Fitting an antibody to a bacterial thioredoxin domain protein

The antibody Fv considered here covers a mixed surface on a bacterial thioredoxin domain protein: hydrophobic strand and helix residues bordered by acidic, polar and arginine-rich loops. All structures and outcomes are computational predictions, not measurements.

Target sequence: MDELKGAAGADEVCVAVLCAAWCRTCDAYAPVLDAVAAEFPGLARRWIDIEDEADLVGDLDVETFPTVLVFDRAAVRFCGPLTPQPETLRRVLRAALDDPRPARALAPEVAELAGRLRDEVFA

Starting design: VH: QVQLVQSGAEVKKPGASVKVSCKASGYTFTDYYMHWVRQAPGQGLEWMGYIDPEDGDTSYHQNFKDRVTMTRDTSISTAYMELSRLRSDDTAVYYCARDLSRLFHPIGLSIWGQGTTVTVSS VL: DIVMSQSPSSLSASVGDRVTITCKSSQSLQDDRFGFNELAWYQQKPGKSPKLLIYWADQLYSGVPDRFSGSGSGTDFTLTISSLQPEDFATYYCQQTYDGFTFGQGTKLEIK

In silico complex, binder last:
């Protein structure tokens, strides 16, 4: 019951995780993403290997992994580096779902990445 | 391979100016805020300000606002901090430091230059 | 300016000890949307540049040993070293990143 209240609107949102294959922390993050995202029915997920998908990532320079991006059809709601703690990701997703405001001080390259992802995720 | 290399030590007289350089390598210079932090001998860290290297926009701490100028040259991936009207209590090590990410609100200073000693004495 | 106050100013400890250092801010550093506390912790050894340990009060920076942890919320924050190692003797600084990026005055950790 409480999980369903916190999951309202999850089908309008995607969580993307930016990682590299050589990143040990990213290895730990994949099961965290799987477990936590399952608590939000309808939430789209996108794992991005920045080297394998360099064209998608474009000019974005990410050196801290994992970096998490939460976005909808119109805006990026969150972008930031997170450690592999389920409670942290859960908190971010609940807050982003409850408050659709755009993230403040967002770099243009993040907005551009989100734009490319929207065509893929929300088509 | 990400590094910040600063210019060498300076000795100045009161009333002069100093310009410290900070050359970035191993990353896209314009993607990250560059901060300047100083440390007087035996004292703690003091934040001076930052510059957005993409557009040159700056934010200065109130204590330095009328004496500091932060600039950059994107063609050589170099940031500069100039402090004018030097006093003896400006004697300090001056650091450049890169923010963890420009992607969002500043988070923390993850990469630091080696420091530049500026000595102000008559 | 947001004033950051650290305590103690210095302390002595032995290898293997659990050490806590506190930092207090003059106003809340907590983001009202995501609940992150905009506070960082740094380690600095004599003659060296500072190194980032913790960001957002409790997020361990990449490559930092897991014996370091951060906790706290609002105005009261703690850095903990669970089992002190010889390389941990240093000065530690907190920094708020909420508005104006001010540092605490530092805490010197010495070997006993």
């Amino acid at each position: 019951m409480d999980e369903l209240k916190g999951a309202a609107g999850a089908d309008e949102v995607c969580v993307a995780v930016l990682c590299a294959a050589w990143c040990r922390t990213c290895d730990a993050y994949a099961p965290v993403l799987d477990a936590v995202a399952a608590e939000f029915p309808g939430l789209a997920r996108r794992w991005i290997d920045i080297e394998d998908e360099a064209d998608l990532v474009g000019d974005l320079d990410v050196e801290t992994f994992p970096t998490v991006l939460v976005f909808d059809r119109a805006a990026v709601r969150f972008c930031g580096p997170l450690t592999p703690q389920p409670e942290t990701l859960r908190r971010v997703l609940r807050a982003a779902l409850d408050d659709p405001r755009p993230a403040r001080a967002l770099a243009p390259e993040v907005a551009e990445l989100a734009g490319r992802l929207r065509d893929e995720v929300f088509a | 391979q990400v590094q910040l290399v600063q210019s060498g030590a300076e000795v100045k007289k009161p009333g002069a100016s100093v310009k410290v350089s900070c050359k970035a390598s191993g990353y896209t210079f314009t993607d990250y805020y560059m901060h300047w932090v100083r440390q007087a001998p035996g004292q703690g860290l003091e934040w001076m300000g930052y510059i957005d290297p993409e557009d040159g926009d700056t934010s200065y701490h109130q204590n330095f606002k009328d004496r500091v100028t932060m600039t950059r040259d994107t063609s050589i991936s170099t940031a500069y901090m100039e402090l004018s009207r030097l006093r003896s209590d400006d004697t300090a090590v001056y650091y450049c430091a890169r923010d963890l990410s420009r992607l969002f609100h500043p988070i923390g200073l993850s990469i630091w230059g080696q420091g530049t000693t500026v000595t102000v004495s008559s | 300016d947001i004033v950051m106050s650290q305590s103690p100013s210095s302390l002595s400890a032995s290898v293997g000890d659990r050490v806590t250092i506190t930092c207090k801010s003059s106003q809340s550093l907590q983001d009202d949307r995501f609940g992150f506390n905009e506070l960082a912790w740094y380690q600095q050894k004599p003659g060296k540049s500072p190194k980032l340990l913790i960001y957002w009060a409790d997020q361990l920076y990449s490559g930092v040993p897991d014996r370091f942890s951060g906790s706290g919320s609002g105005t009261d924050f703690t850095l903990t070293i669970s089992s002190l190692q010889p390389e941990d003797f240093a000065t530690y600084y907190c920094q708020q990143t909420y508005d104006g990026f001010t540092f605490g005055q530092g805490t010197k950790l010495e070997i006993k």

Numbering is sequential along each chain rather than by an antibody scheme. Initially, the heavy chain reaches from target Asp61 and Glu63 across Cys79 to Glu109, while the light chain covers target Phe78, Pro81, the helix around Val92 and the loop around Arg101. Each mutant is built on and compared with the working design, the best so far.

Heavy-chain R98N with light-chain E38Q is strongly disfavored by the calculation. The original residues form salt bridges, heavy-chain Arg98 with target Glu63 and light-chain Glu38 with target Arg104. Neutral amides cannot replace that charge pairing, which may explain why no reliable binding pose emerges.

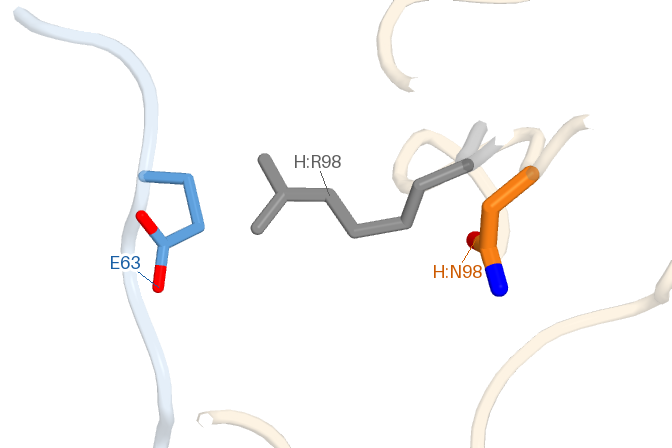
Heavy-chain R98N beside target Glu63, with the old side chain gray, the new one orange and the target blue. Throughout, dashed lines are the polar contacts of just the one model drawn; the text counts only contacts that most of the models share.

Heavy-chain D31Y with light-chain R33E is expected to reduce affinity. The tyrosine removes a negative charge near target Asp61 and Glu109. The glutamate, however, gives up arginine's salt bridge to target Asp99 and its hydrogen bonds to that loop's backbone, while neighboring light-chain Phe34 loses target Val92 and Ala96. These losses plausibly outweigh any relief of repulsion.

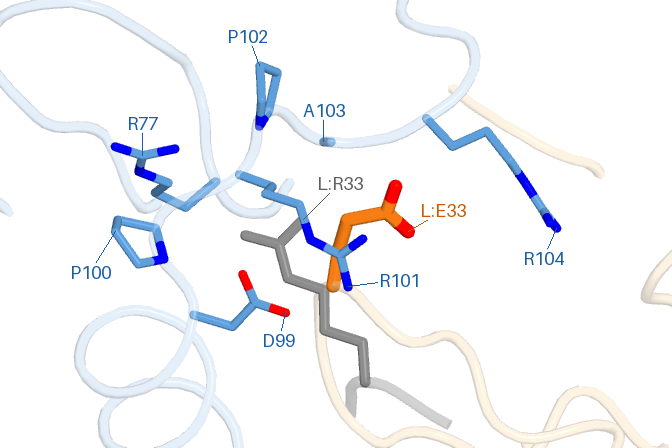
Light-chain R33E with target Arg77 and the loop from Asp99 to Arg104.

The calculation disfavors light-chain F34K/W56Y. Light-chain Phe34 normally nestles among target Phe78, Val92, Ala95 and Ala96, and light-chain Trp56 covers target Phe78 and Pro81. The mutant cannot be placed with confidence, but a charged lysine and a smaller ring probably suit this nonpolar patch less well.

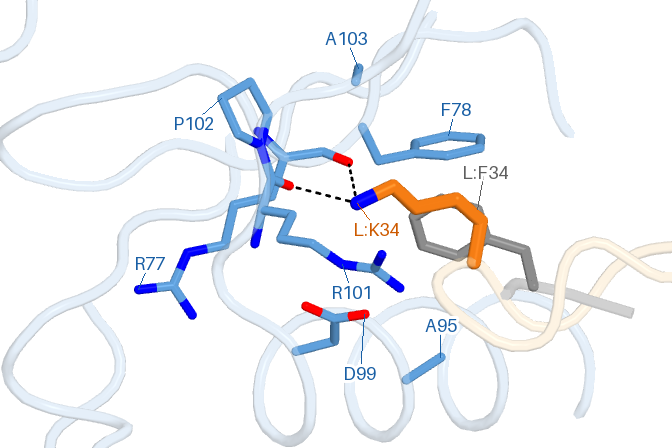
Light-chain F34K near target Phe78, Ala95 and Asp99.

Heavy-chain Y33D/R102F is expected to enhance affinity and becomes the working design. In CDR-H3, Arg102 trades its salt bridge with target Glu109 for a phenyl ring lying against target Leu60, Cys79, Ala107 and Val110, although neighboring loop residues surrender some contacts. Heavy-chain position 33 makes no lasting contact either way, so hydrophobic burial is the likelier explanation, though the mutations are not tested separately.

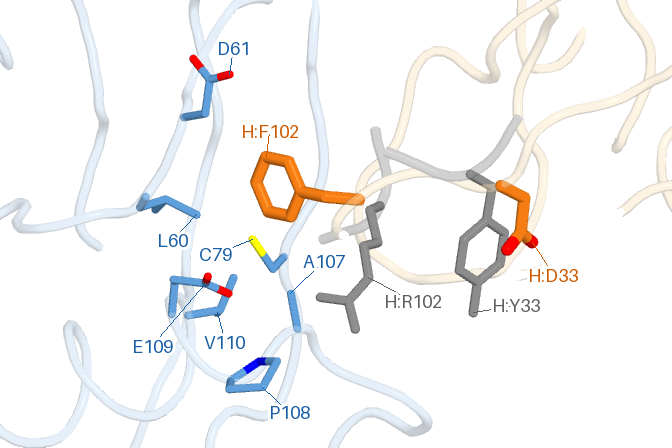
Heavy-chain Y33D/R102F with target Leu60, Cys79, Ala107, Glu109 and Val110.

A large reduction in affinity is expected from heavy-chain F104G with light-chain Q59T. In the working design, the phenylalanine rests on target Ala105 and Ala107, and the CDR-L2 glutamine hydrogen-bonds to target Thr83 and Gln85. Both replacements are shorter and could forfeit those contacts, but without a dependable pose the cause stays open.

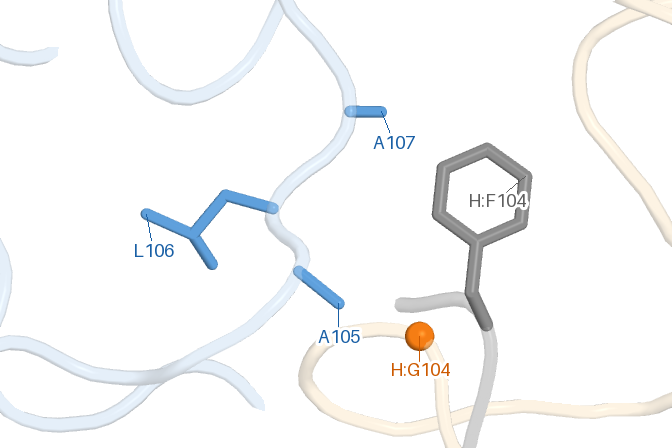
Heavy-chain F104G, overlaid on its parent's pose, beside target Ala105, Leu106 and Ala107.

Heavy-chain G26S/Y32R leaves predicted affinity essentially unchanged and is not kept. Position 26 of CDR-H1 lies at the fringe of the interface, and heavy-chain Arg32 reproduces tyrosine's hydrogen bond to the backbone of target Asp61. One donor apparently serves about as well as the other.

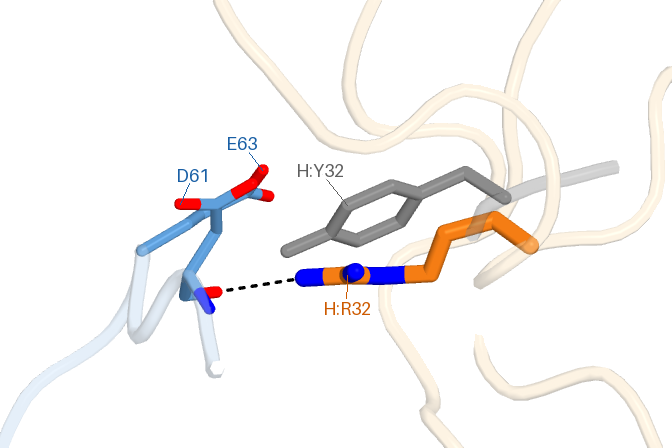
Heavy-chain Y32R near target Asp61 and Glu63.

Heavy-chain E54Y/L103S/I107A is disfavored by the calculation. Position 54 has no persistent contact before or after, but the two CDR-H3 mutations remove leucine's packing against target Cys79 and isoleucine's against target Pro81. Light-chain Trp56 also loses target Phe78. Thinner coverage of this hydrophobic surface is a reasonable explanation.

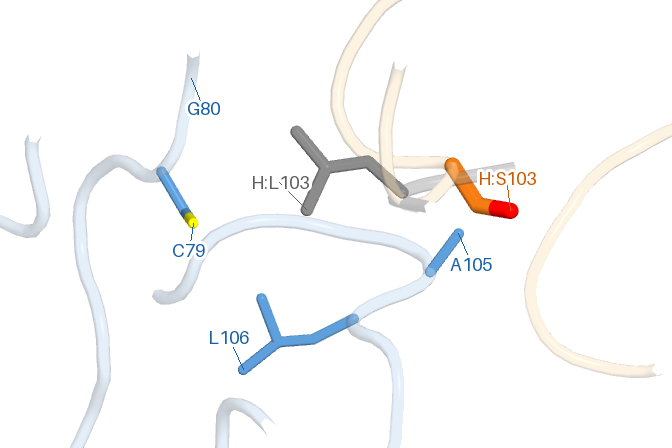
Heavy-chain L103S among target Cys79, Gly80, Ala105 and Leu106.

Heavy-chain T28Y/D31N/R98H is expected to reduce affinity sharply. The tyrosine adds packing against target Asp59 and Asp61, and the asparagine bonds to the backbone of target Asp59. Histidine, shorter than arginine and mostly neutral, offers target Glu63 only a hydrogen bond in place of the salt bridge. Both mutants lacking heavy-chain Arg98 fare very poorly, suggesting that this ion pair matters.

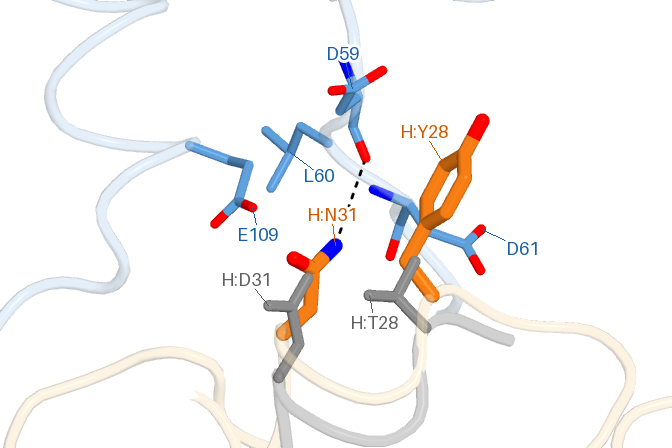
Heavy-chain T28Y/D31N with target Asp59, Leu60, Asp61 and Glu109.

The calculation strongly disfavors heavy-chain L103Y with light-chain R33V and finds no convincing pose. Tyrosine may be too bulky where leucine meets target Cys79, and a valine side chain cannot supply arginine's hydrogen bonds to the backbone of target Asp99 and Arg101. Either could be responsible.

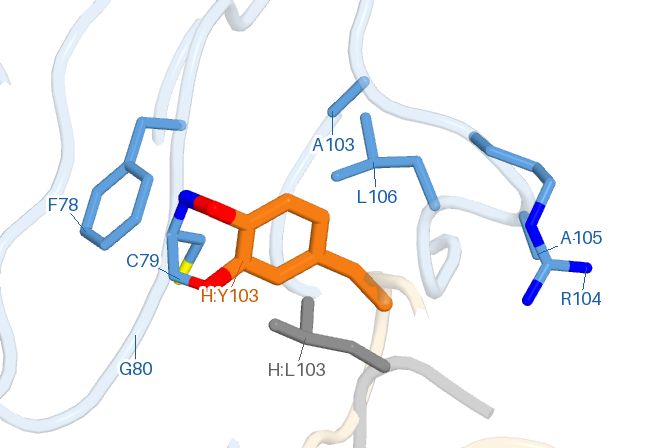
Heavy-chain L103Y with target Phe78 to Gly80 and Ala103 to Leu106.

At the same positions, heavy-chain L103S with light-chain R33Q is expected to reduce affinity. Glutamine preserves the bonds to the backbone of target Asp99 and Arg101, but serine only grazes target Cys79. Light-chain Phe34 also loses its backbone hydrogen bond to target Arg91, and light-chain Phe36 leaves target Leu82. A new salt bridge between light-chain Asp32 and target Arg101 apparently does not compensate.

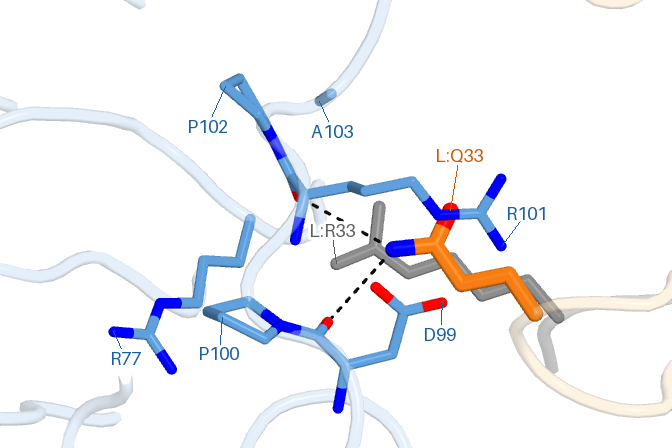
Light-chain R33Q with target Arg77 and Asp99 to Ala103.

Heavy-chain D31S with light-chain Q59T is disfavored by the calculation. Serine turns a repulsion with target Glu109 into a hydrogen bond. Threonine still touches target Thr83 but lacks glutamine's hydrogen bonds to it and to target Gln85, and light-chain Tyr55 loses its bond to the backbone of target Pro81. Glutamine's longer reach therefore seems useful, consistent with the earlier Q59T mutant.

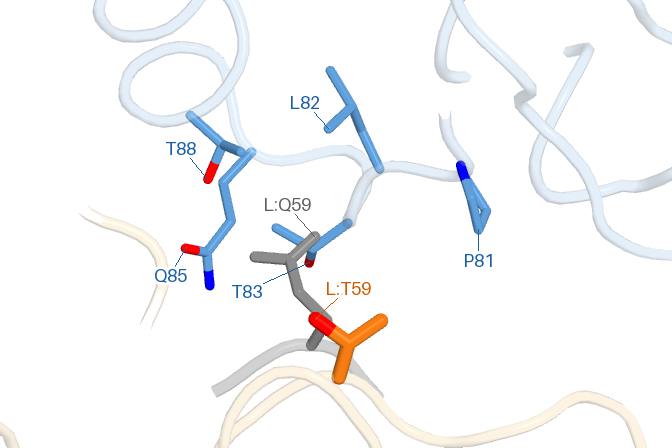
Light-chain Q59T near target Pro81, Thr83, Gln85 and Thr88.

Heavy-chain H105I with light-chain D31E is favored by the calculation, and both mutations join the working design. Neither position holds a consistent target contact before or after, and light-chain Phe36 loses its packing against target Leu82. The contacts do not explain this gain.

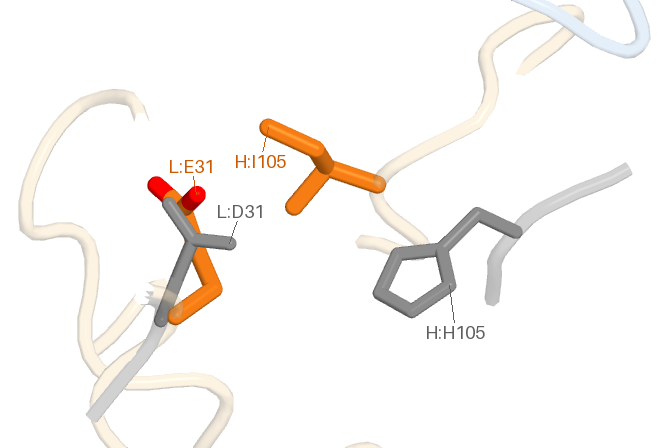
Heavy-chain H105I and light-chain D31E, with the parent overlaid on the mutant's pose and no target residue near enough to draw.

Heavy-chain L103S/F104G with light-chain E38L is expected to enhance affinity and is carried forward. This time serine both touches target Cys79 and hydrogen-bonds to its backbone, while glycine gives up phenylalanine's packing against target Ala103 and Arg104. Light-chain position 38 now has no stable contact as either residue, and light-chain Phe36 regains target Leu82. Each heavy-chain mutation appears earlier in disfavored mutants, so context seems to matter. Glycine's flexibility may let serine settle against the strand, though the light-chain leucine or the altered background could also contribute.

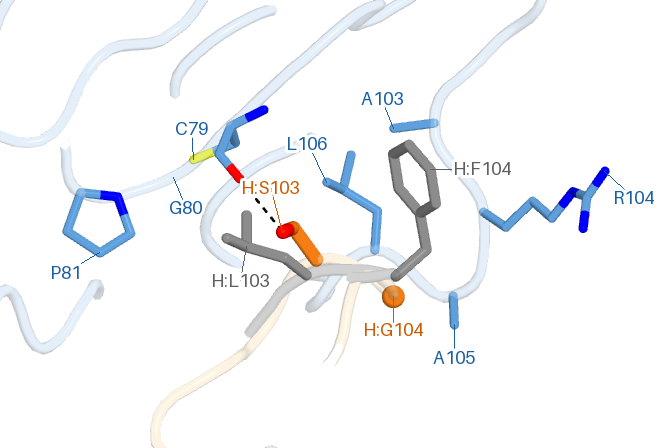
Heavy-chain L103S/F104G with target Cys79 to Pro81 and Ala103 to Leu106.

Reduced affinity is expected from heavy-chain D31S/S103P with light-chain L38E. Heavy-chain Ser31 again bonds to target Glu109, but loses aspartate's contact with target Ala107, and the restored light-chain glutamate finds no steady partner. Proline, which cannot donate a hydrogen bond and stiffens the loop, loses the bond to target Cys79, a plausible source of the decline.

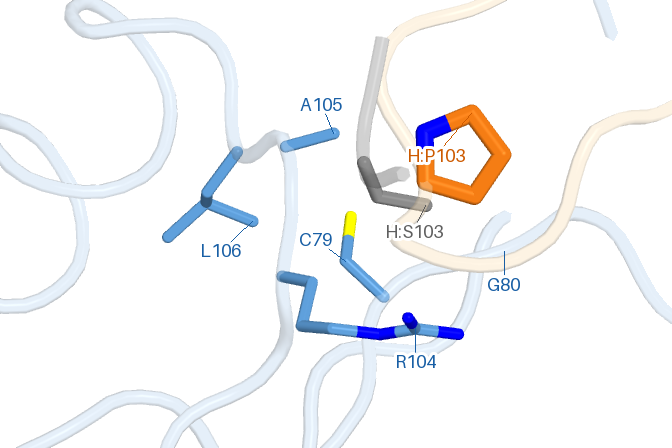
Heavy-chain S103P near target Cys79, Gly80 and Arg104.

The calculation disfavors light-chain F36M/Y55L/S62R. Arginine gains a salt bridge to target Asp61 and hydrogen bonds to the adjoining backbone. However, methionine keeps target Phe78 and Leu82 while losing Thr88 and Val92, and leucine lacks the hydroxyl that the framework tyrosine offers to the backbone of target Pro81. Heavy-chain Ile107 also parts from that proline. The new polar contacts seem not to repay these losses.

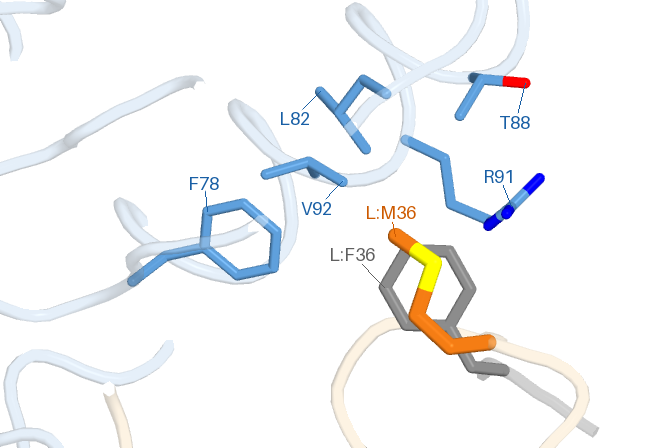
Light-chain F36M among target Phe78, Leu82, Thr88, Arg91 and Val92.

The best design overall carries heavy-chain Y33D/R102F/L103S/F104G/H105I and light-chain D31E/E38L. The calculation strongly favors it over the start and predicts its interface with confidence.

Final design: VH: QVQLVQSGAEVKKPGASVKVSCKASGYTFTDYDMHWVRQAPGQGLEWMGYIDPEDGDTSYHQNFKDRVTMTRDTSISTAYMELSRLRSDDTAVYYCARDLSFSGIPIGLSIWGQGTTVTVSS VL: DIVMSQSPSSLSASVGDRVTITCKSSQSLQEDRFGFNLLAWYQQKPGKSPKLLIYWADQLYSGVPDRFSGSGSGTDFTLTISSLQPEDFATYYCQQTYDGFTFGQGTKLEIK

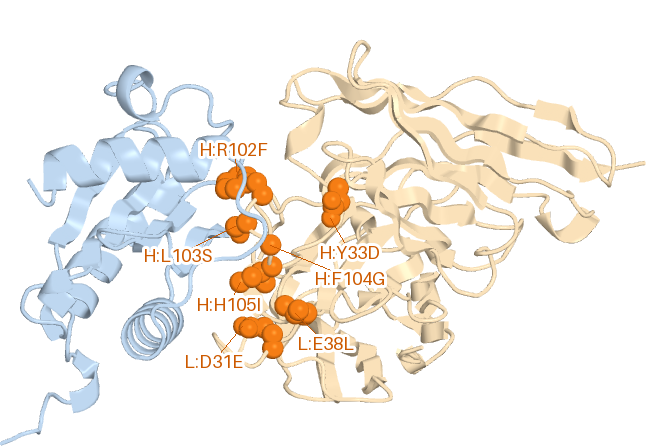
The whole final complex, with the target pale blue, the binder pale orange and side chains that differ from the start as orange spheres.

Against this target, the predictions favor broad hydrophobic coverage. An aromatic ring at heavy-chain 102 fits among target Leu60, Cys79, Ala107 and Val110, while heavy-chain Ile105 and Ile107 cover target Phe78 and Pro81 in the final model. Light-chain Phe34, Phe36 and Trp56 gather around target Phe78, with the phenylalanines extending onto the helix. Within CDR-H3, a small hydrogen-bonding residue at 103 is favored in the company of glycine at 104.

Around this center, the predictions favor long polar side chains: heavy-chain Arg98 for target Glu63, light-chain Arg33 for the backbone of target Asp99 and Arg101, light-chain Gln59 for target Thr83, and light-chain Tyr55 for the backbone of target Pro81. They argue against shortening these residues, replacing the light-chain aromatics with charged or smaller ones, putting tyrosine or proline at heavy-chain 103, and trading central contacts for peripheral ones. Because every mutant combines mutations, each of these preferences remains an inference.